# Side-chain substitutions in a minibinder for a MaoC family dehydratase

The target is a MaoC family dehydratase from an Actinomycetota bacterium: MALNLAFLNRSYPSLETFKVDQEKINLFSNAIGDDNDYVKQGFASPTFLISIQMGAMEVALFDPELGLDYSKVVHGEQNFEYKKPVKAGDELSFISTIEDIKSKVGNDFITIRSDVKDALGQDVATLKATLIARGTDN

The starting binder has 67 residues: MKVKGVKSLEVERDPDGRPRRIRIVFDEPPEDLLKEATEEMRKVAKGFRRQFAVSLIAILRVVRRIL

The predicted pose of the binder on its target:
């Protein structure tokens, strides 16, 4: 099944800001084994934002007109680019854009770019998740 | 050095040593990695496809040892 190319470059702003607090930072850092002192000082692990991106991009991924069979999705690639670190007290907004859609050998690839800004509108990070939808007819 | 569940990992750091760019290309996660991470990942894998989120967090846990 081919993904709907009309969705290319479509953007999905998050409905709410995400408030980063020490508890959320601690939950993620514990799950990945990050016991560095900067975590106690209120700084998130460098991969923390992926935990928010996974939820923020759901509205795009579950649109039935996109044609994505989510039951066949695996995570193929993840990119992070930072302008500044994430810390407790930050209020972050996500805008997620379908940056690329392509097909190769019965698999579909979709890349979601999430632009992350703080409460002042300043850039914090850009995340890119490439998901692979495995074909039913390989 | 080979990292389970990761095909390649690239890190660029700023002059202070903080990661500025991270690129992870995933491979199929090994069974022992999925088992190890399951308990902790239930706390952070809310609402998104749980087996997918569990695999992702388990792979990120392995990657953290390098970052």
């Amino acid at each position: 099944m081919a993904l709907n190319l009309a969705f290319l470059n479509r953007s999905y702003p998050s409905l709410e800001t995400f408030k980063v607090d020490q508890e959320k930072i601690n939950l993620f850092s514990n799950a990945i084994g990050d016991d560095n002192d900067y975590v106690k000082q209120g700084f998130a692990s460098p991969t923390f934002l992926i935990s928010i991106q996974m939820g923020a991009m759901e509205v795009a991924l579950f649109d039935p007109e996109l044609g994505l069979d989510y039951s066949k999705v695996v995570h193929g690639e993840q990119n992070f680019e930072y302008k500044k670190p994430v810390k407790a007290g930050d209020e972050l907004s996500f805008i997620s854009t379908i940056e690329d859609i392509k097909s190769k050998v019965g698999n579909d690839f979709i890349t979601i770019r999430s632009d992350v800004k703080d409460a002042l509108g300043q850039d914090v990070a850009t995340l890119k998740a490439t998901l692979i939808a495995r074909g039913t007819d390989n | 050095m080979k990292v389970k569940g990761v095909k390649s990992l690239e890190v660029e750091r700023d002059p202070d040593g903080r990661p500025r760019r991270i690129r992870i290309v995933f491979d199929e996660p090994p069974e022992d990695l999925l088992k190890e991470a399951t308990e902790e990942m239930r706390k952070v894998a809310k609402g998104f496809r749980r087996q997918f989120a569990v695999s992702l967090i388990a792979i990120l846990r392995v990657v953290r040892r390098i970052l």

The site has two parts. Target strand residues G76 to Y82 pair with the binder's second strand through backbone hydrogen bonds. Nearby, target helices present a largely hydrophobic surface, including F28, A31, I32, I50 and M54, to the binder's second and third helices.

All structures and outcomes here are computed predictions, untested by experiment. Each variant is compared with the parent sequence, the best design so far.

## L60I

Binder L60, in the third helix, rests against target T47 and I50. Should we expect isoleucine to boost binding?

Prediction: No, expect a decline. I60 touches target I32 instead, and the second helix loses contacts with L27 and A31. Branching close to the backbone may fit poorly here.

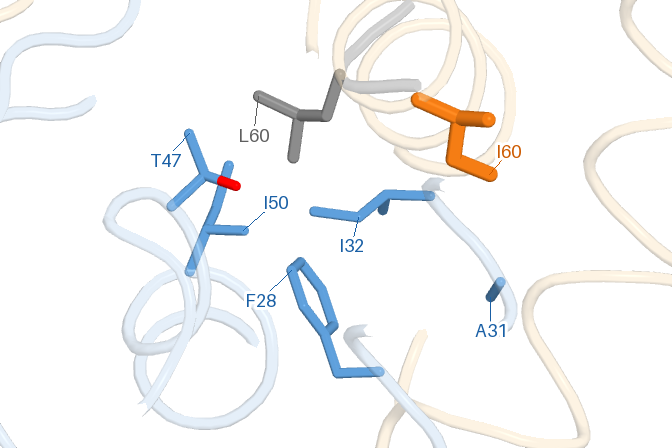
L60I near target F28, A31, I32, T47 and I50, with the old side chain gray, the new one orange and target residues blue. Each close-up shows one of several predicted models, with close polar atoms joined by dashes; the text counts only contacts that most of the models share.

## I22L

Binder strand residue I22 touches target P46 and F80. Does leucine make the binder stickier?

Prediction: No, about equally sticky. L22 loses P46 but keeps both packing and backbone pairing with F80, which may matter more.

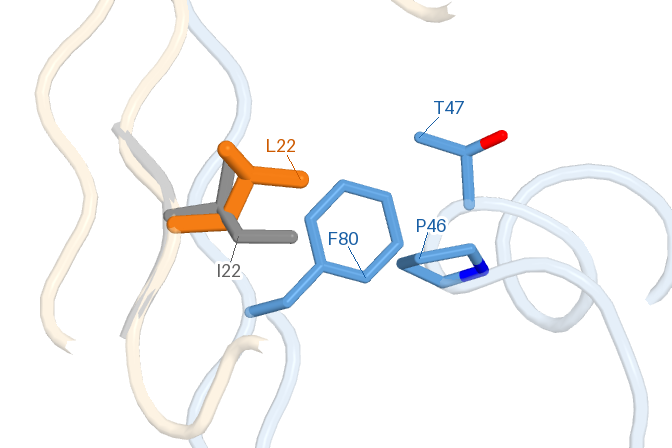
I22L beside target P46, T47 and F80.

## R64G

Binder R64, in the third helix, touches target I32 and forms a salt bridge with D34. Is a glycine variant likely to gain or lose affinity?

Prediction: Likely neither. G64 makes no lasting contact, suggesting that the bridge contributes little.

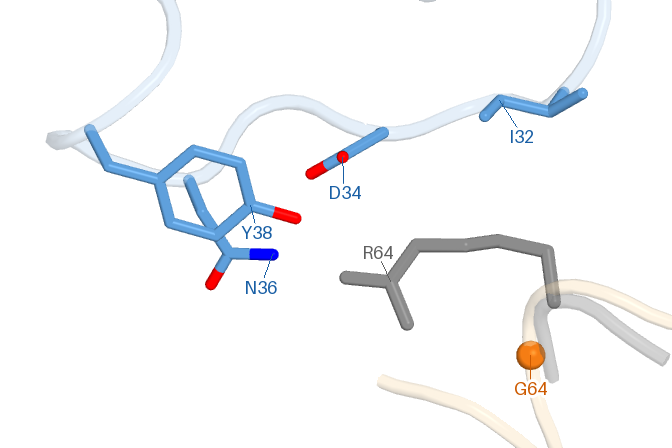
R64G with target I32, D34, N36 and Y38.

## R18D

Binder loop residue R18 only grazes target P85. Would aspartate help or hurt the interaction?

Prediction: It would hurt. D18 has no stable partner, and second-helix contacts with target L27 and A31 disappear. Charge reversal may matter, but the local contacts do not explain the decline.

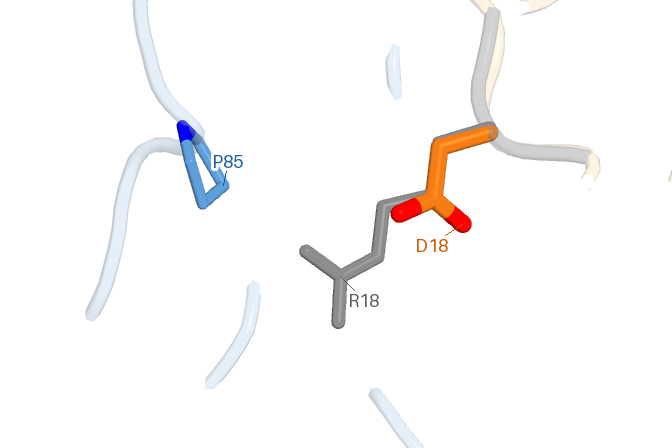
R18D near target P85.

## R21K

Binder strand residue R21 forms a salt bridge with target E81. With lysine here, how does the binder compare with the parent sequence?

Prediction: It binds comparably. K21 still touches E81 without the bridge, while binder E28 gains one to target R134. The original charge pair appears dispensable.

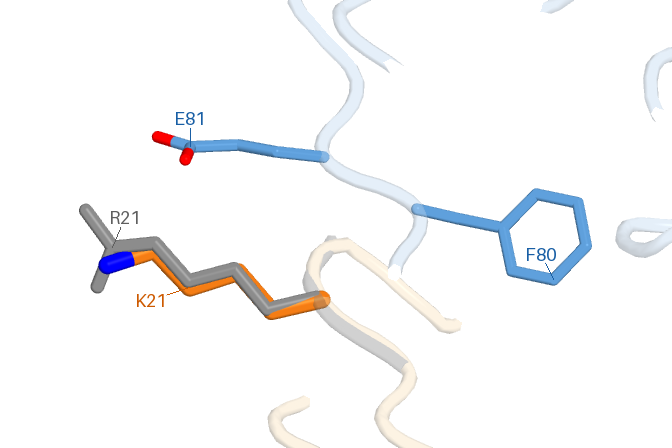
R21K beside target F80 and E81.

## M41Q

Binder M41, in the second helix, makes no consistent target contact. Should glutamine be avoided here?

Prediction: No, it boosts binding. Q41 rests against target A31 and hydrogen-bonds to its backbone, plausibly anchoring the helix through an amide that methionine lacks. Elsewhere, binder F52 gains contacts while I22 and L56 lose some. This variant becomes the parent sequence.

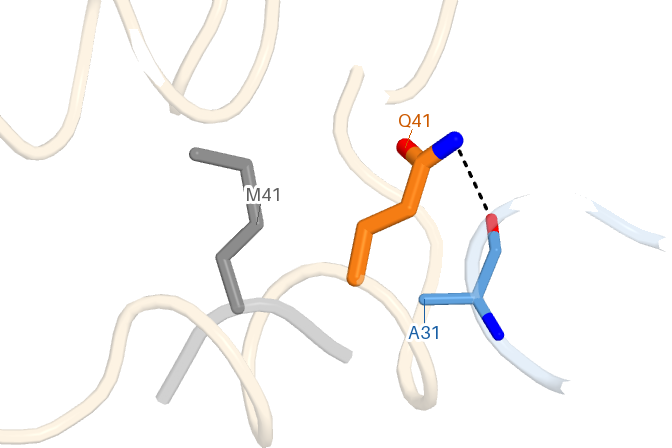
M41Q next to target A31.

## I24S

Binder strand residue I24 pairs its backbone with target Q78. Should we expect a boost from serine?

Prediction: No, expect a large decline. The pairing survives, but binder F48, R49 and Q51 lose contacts. A small polar residue may support the strand and surrounding fold less well than isoleucine.

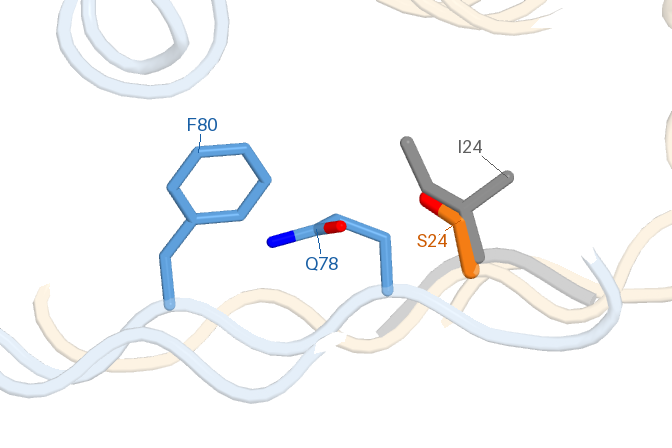
I24S with target Q78 and F80.

## E40L

Binder E40, in the second helix, lies against target N30 and A31. Does leucine make the binder stickier?

Prediction: No, less sticky. L40 only brushes A31, and neighboring binder Q41 loses its packing and hydrogen bond there. Losing that anchor is a likely cause.

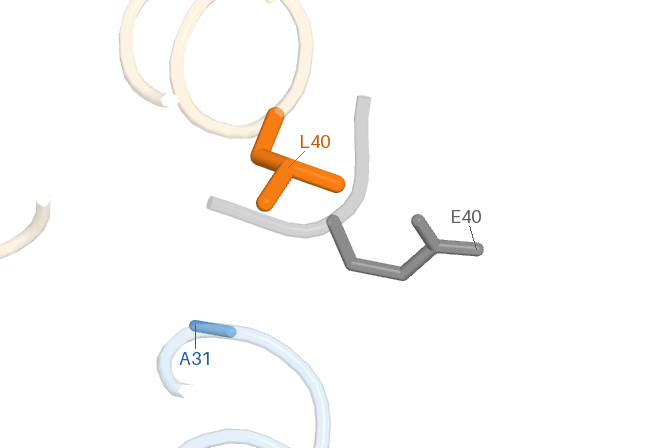
E40L near target A31, with the old binder superimposed on the new pose.

## R20L

Binder strand residue R20 forms a salt bridge with target E81 and pairs its backbone with Y82. Is a leucine variant likely to gain or lose affinity?

Prediction: Affinity probably holds. L20 gives up the bridge but preserves the backbone bond, apparently the more useful interaction.

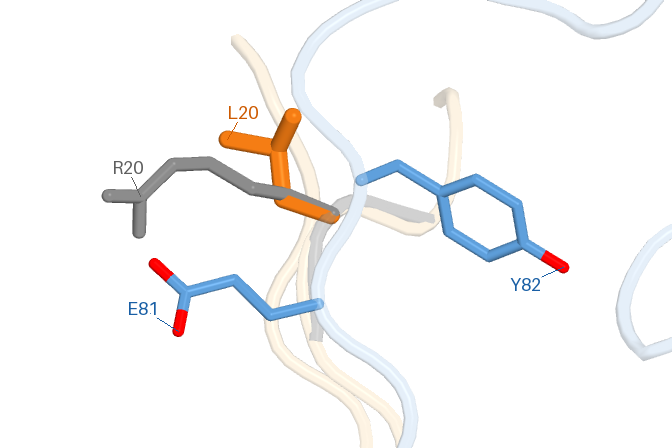
R20L beside target E81 and Y82.

## P19I

Binder loop residue P19 sits against target P46. Would isoleucine help or hurt?

Prediction: Neither, really. I19 keeps that contact, suggesting that it does not require proline's ring.

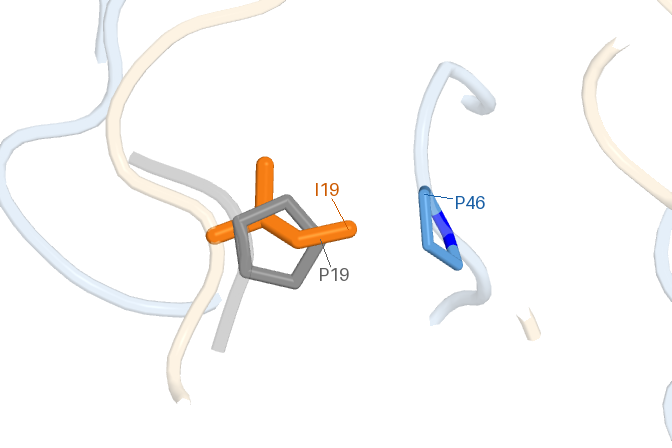
P19I next to target P46.

## S55N

Binder S55, in the third helix, touches and hydrogen-bonds to target H75. How does an asparagine variant compare with the parent sequence?

Prediction: It binds worse. N55 bonds to target Y70 instead. Binder Q51 loses its own bond to Y70, and F52 loses target M57 and L131. The longer side chain may displace the helix.

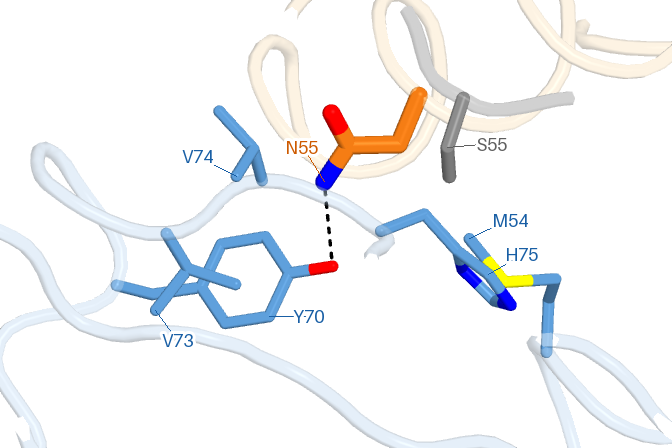
S55N among target M54, Y70, V73, V74 and H75, with the old binder overlaid on the new pose.

## L56I

Binder L56, also in the third helix, touches target M54. Should isoleucine be avoided?

Prediction: Not necessarily; it is neutral. I56 still meets M54, so either hydrophobic shape seems adequate.

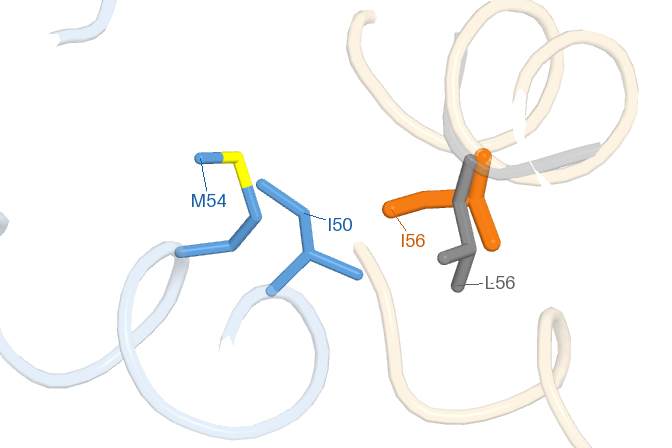
L56I with target I50 and M54.

## F48P

Binder loop residue F48 lies against target S51 and M54. Should we expect proline to boost binding?

Prediction: No, a decline is likely. P48 touches target F62 instead, and binder Q51 loses its hold on Y70. Proline probably cannot replace the aromatic surface and may reshape the loop.

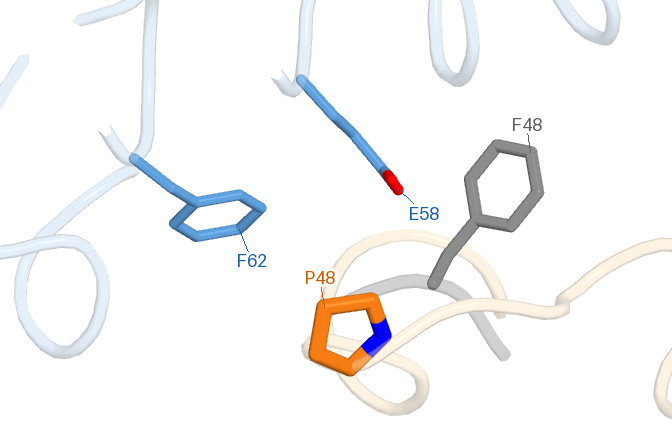
F48P near target E58 and F62, with the old binder superimposed on the new pose.

## I22F

Binder I22 now contacts just target F80, through packing and backbone pairing. Does phenylalanine make the binder stickier?

Prediction: No, less sticky. F22 keeps those interactions and adds target P46 and T47, so the contacts alone do not explain the result. Since leucine was tolerated earlier, the ring may be too bulky.

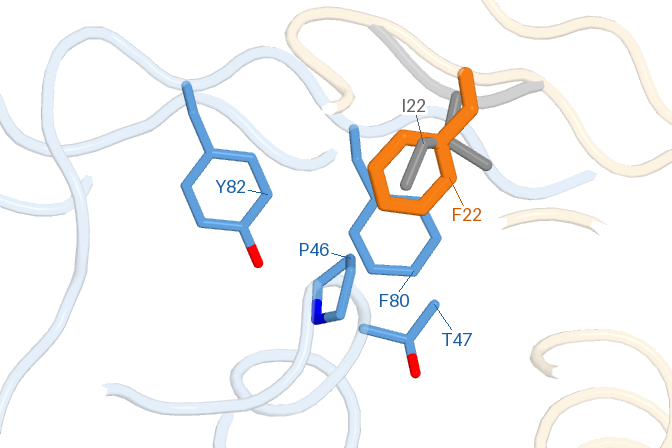
I22F among target P46, T47, F80 and Y82.

## P19V

Binder P19 contacts target P46 from its loop. Is a valine variant likely to gain or lose affinity?

Prediction: Likely neither. Like isoleucine, valine maintains the contact, suggesting that a modest nonpolar side chain suffices.

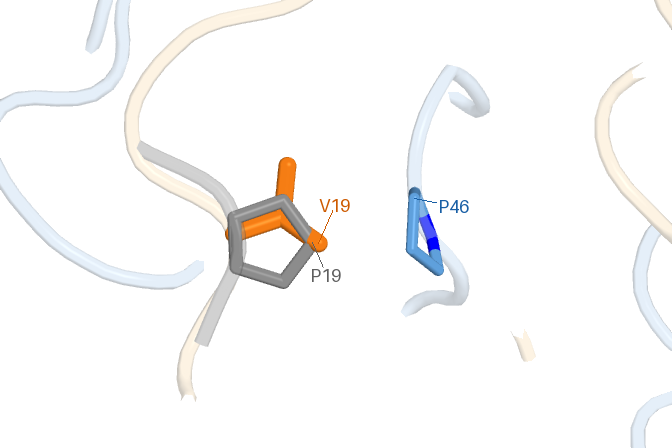
P19V beside target P46.

## L60M

In the current parent sequence, binder L60 touches target F28, A31 and I32. Would methionine help or hurt?

Prediction: It would help. M60 nestles against F28 and I32, and binder R64 gains contact with I32. A flexible, unbranched chain may fit this hydrophobic patch better than leucine or isoleucine. The substitution joins M41Q in the parent sequence.

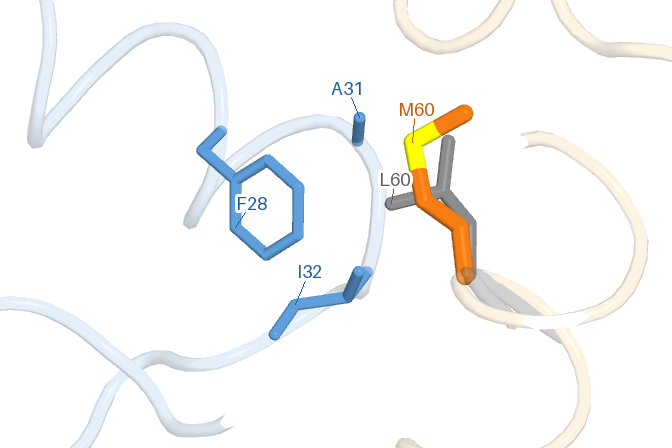
L60M with target F28, A31 and I32.

## F52P

Binder F52, in the third helix, contacts target M54, M57, L61 and L131. How does a proline variant compare with the parent sequence?

Prediction: It binds worse. P52 touches target Y70 instead, and binder F26 loses some strand packing. Leaving the hydrophobic cluster is the likely cost, and proline may also distort the helix.

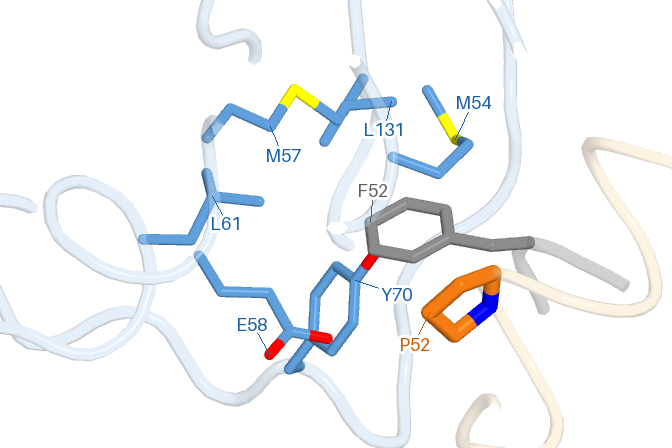
F52P among target M54, M57, E58, L61, Y70 and L131.

## R21M

Binder strand residue R21 still lies against target E81 in a salt bridge. Should methionine be avoided?

Prediction: Not necessarily; binding is about the same. M21 only skims target F80 and E81. As with lysine, the bridge seems optional.

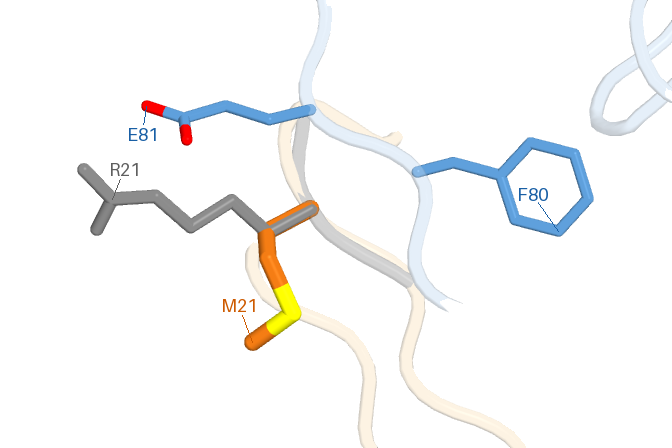
R21M near target F80 and E81.

## The resulting design

The best design carries M41Q and L60M and is predicted to bind far better than the start, with a confidently modelled interface.

Its sequence is: MKVKGVKSLEVERDPDGRPRRIRIVFDEPPEDLLKEATEEQRKVAKGFRRQFAVSLIAIMRVVRRIL

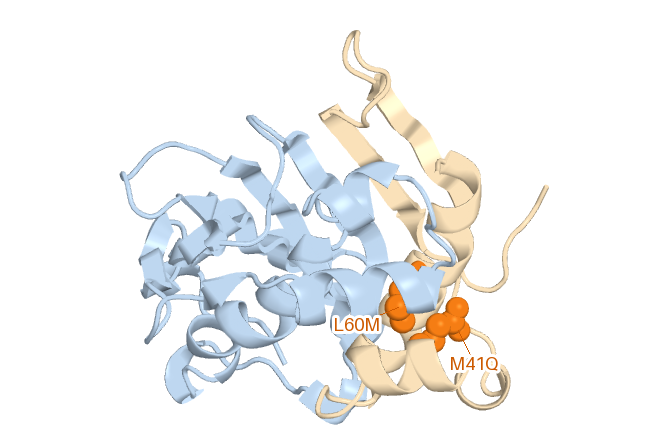
The final complex, with the target pale blue, the binder pale orange and the M41Q and L60M side chains as orange spheres.

## What this target wants from a binder

The predictions favor a strand whose backbone at binder positions 20, 22, 24 and 26 pairs with target Y82, F80, Q78 and G76. Isoleucine or leucine suits position 22, and isoleucine is worth keeping at 24. Position 19 accepts several nonpolar residues, and the salt bridges from 20, 21 and 64 each appear dispensable.

Beyond the strand, they favor aromatic side chains at binder positions 48 and 52 around target M54, an aliphatic one at 56, and flexible methionine at 60 against target F28 and I32. The favored polar residues are a small serine at 55, bonding to target H75, and glutamine at 41, reaching the backbone of target A31 with binder E40 retained beside it.

The predictions argue most strongly against serine at binder position 24. They also disfavor aspartate at 18, phenylalanine at 22, leucine at 40, proline at 48 or 52, asparagine at 55 and isoleucine at 60.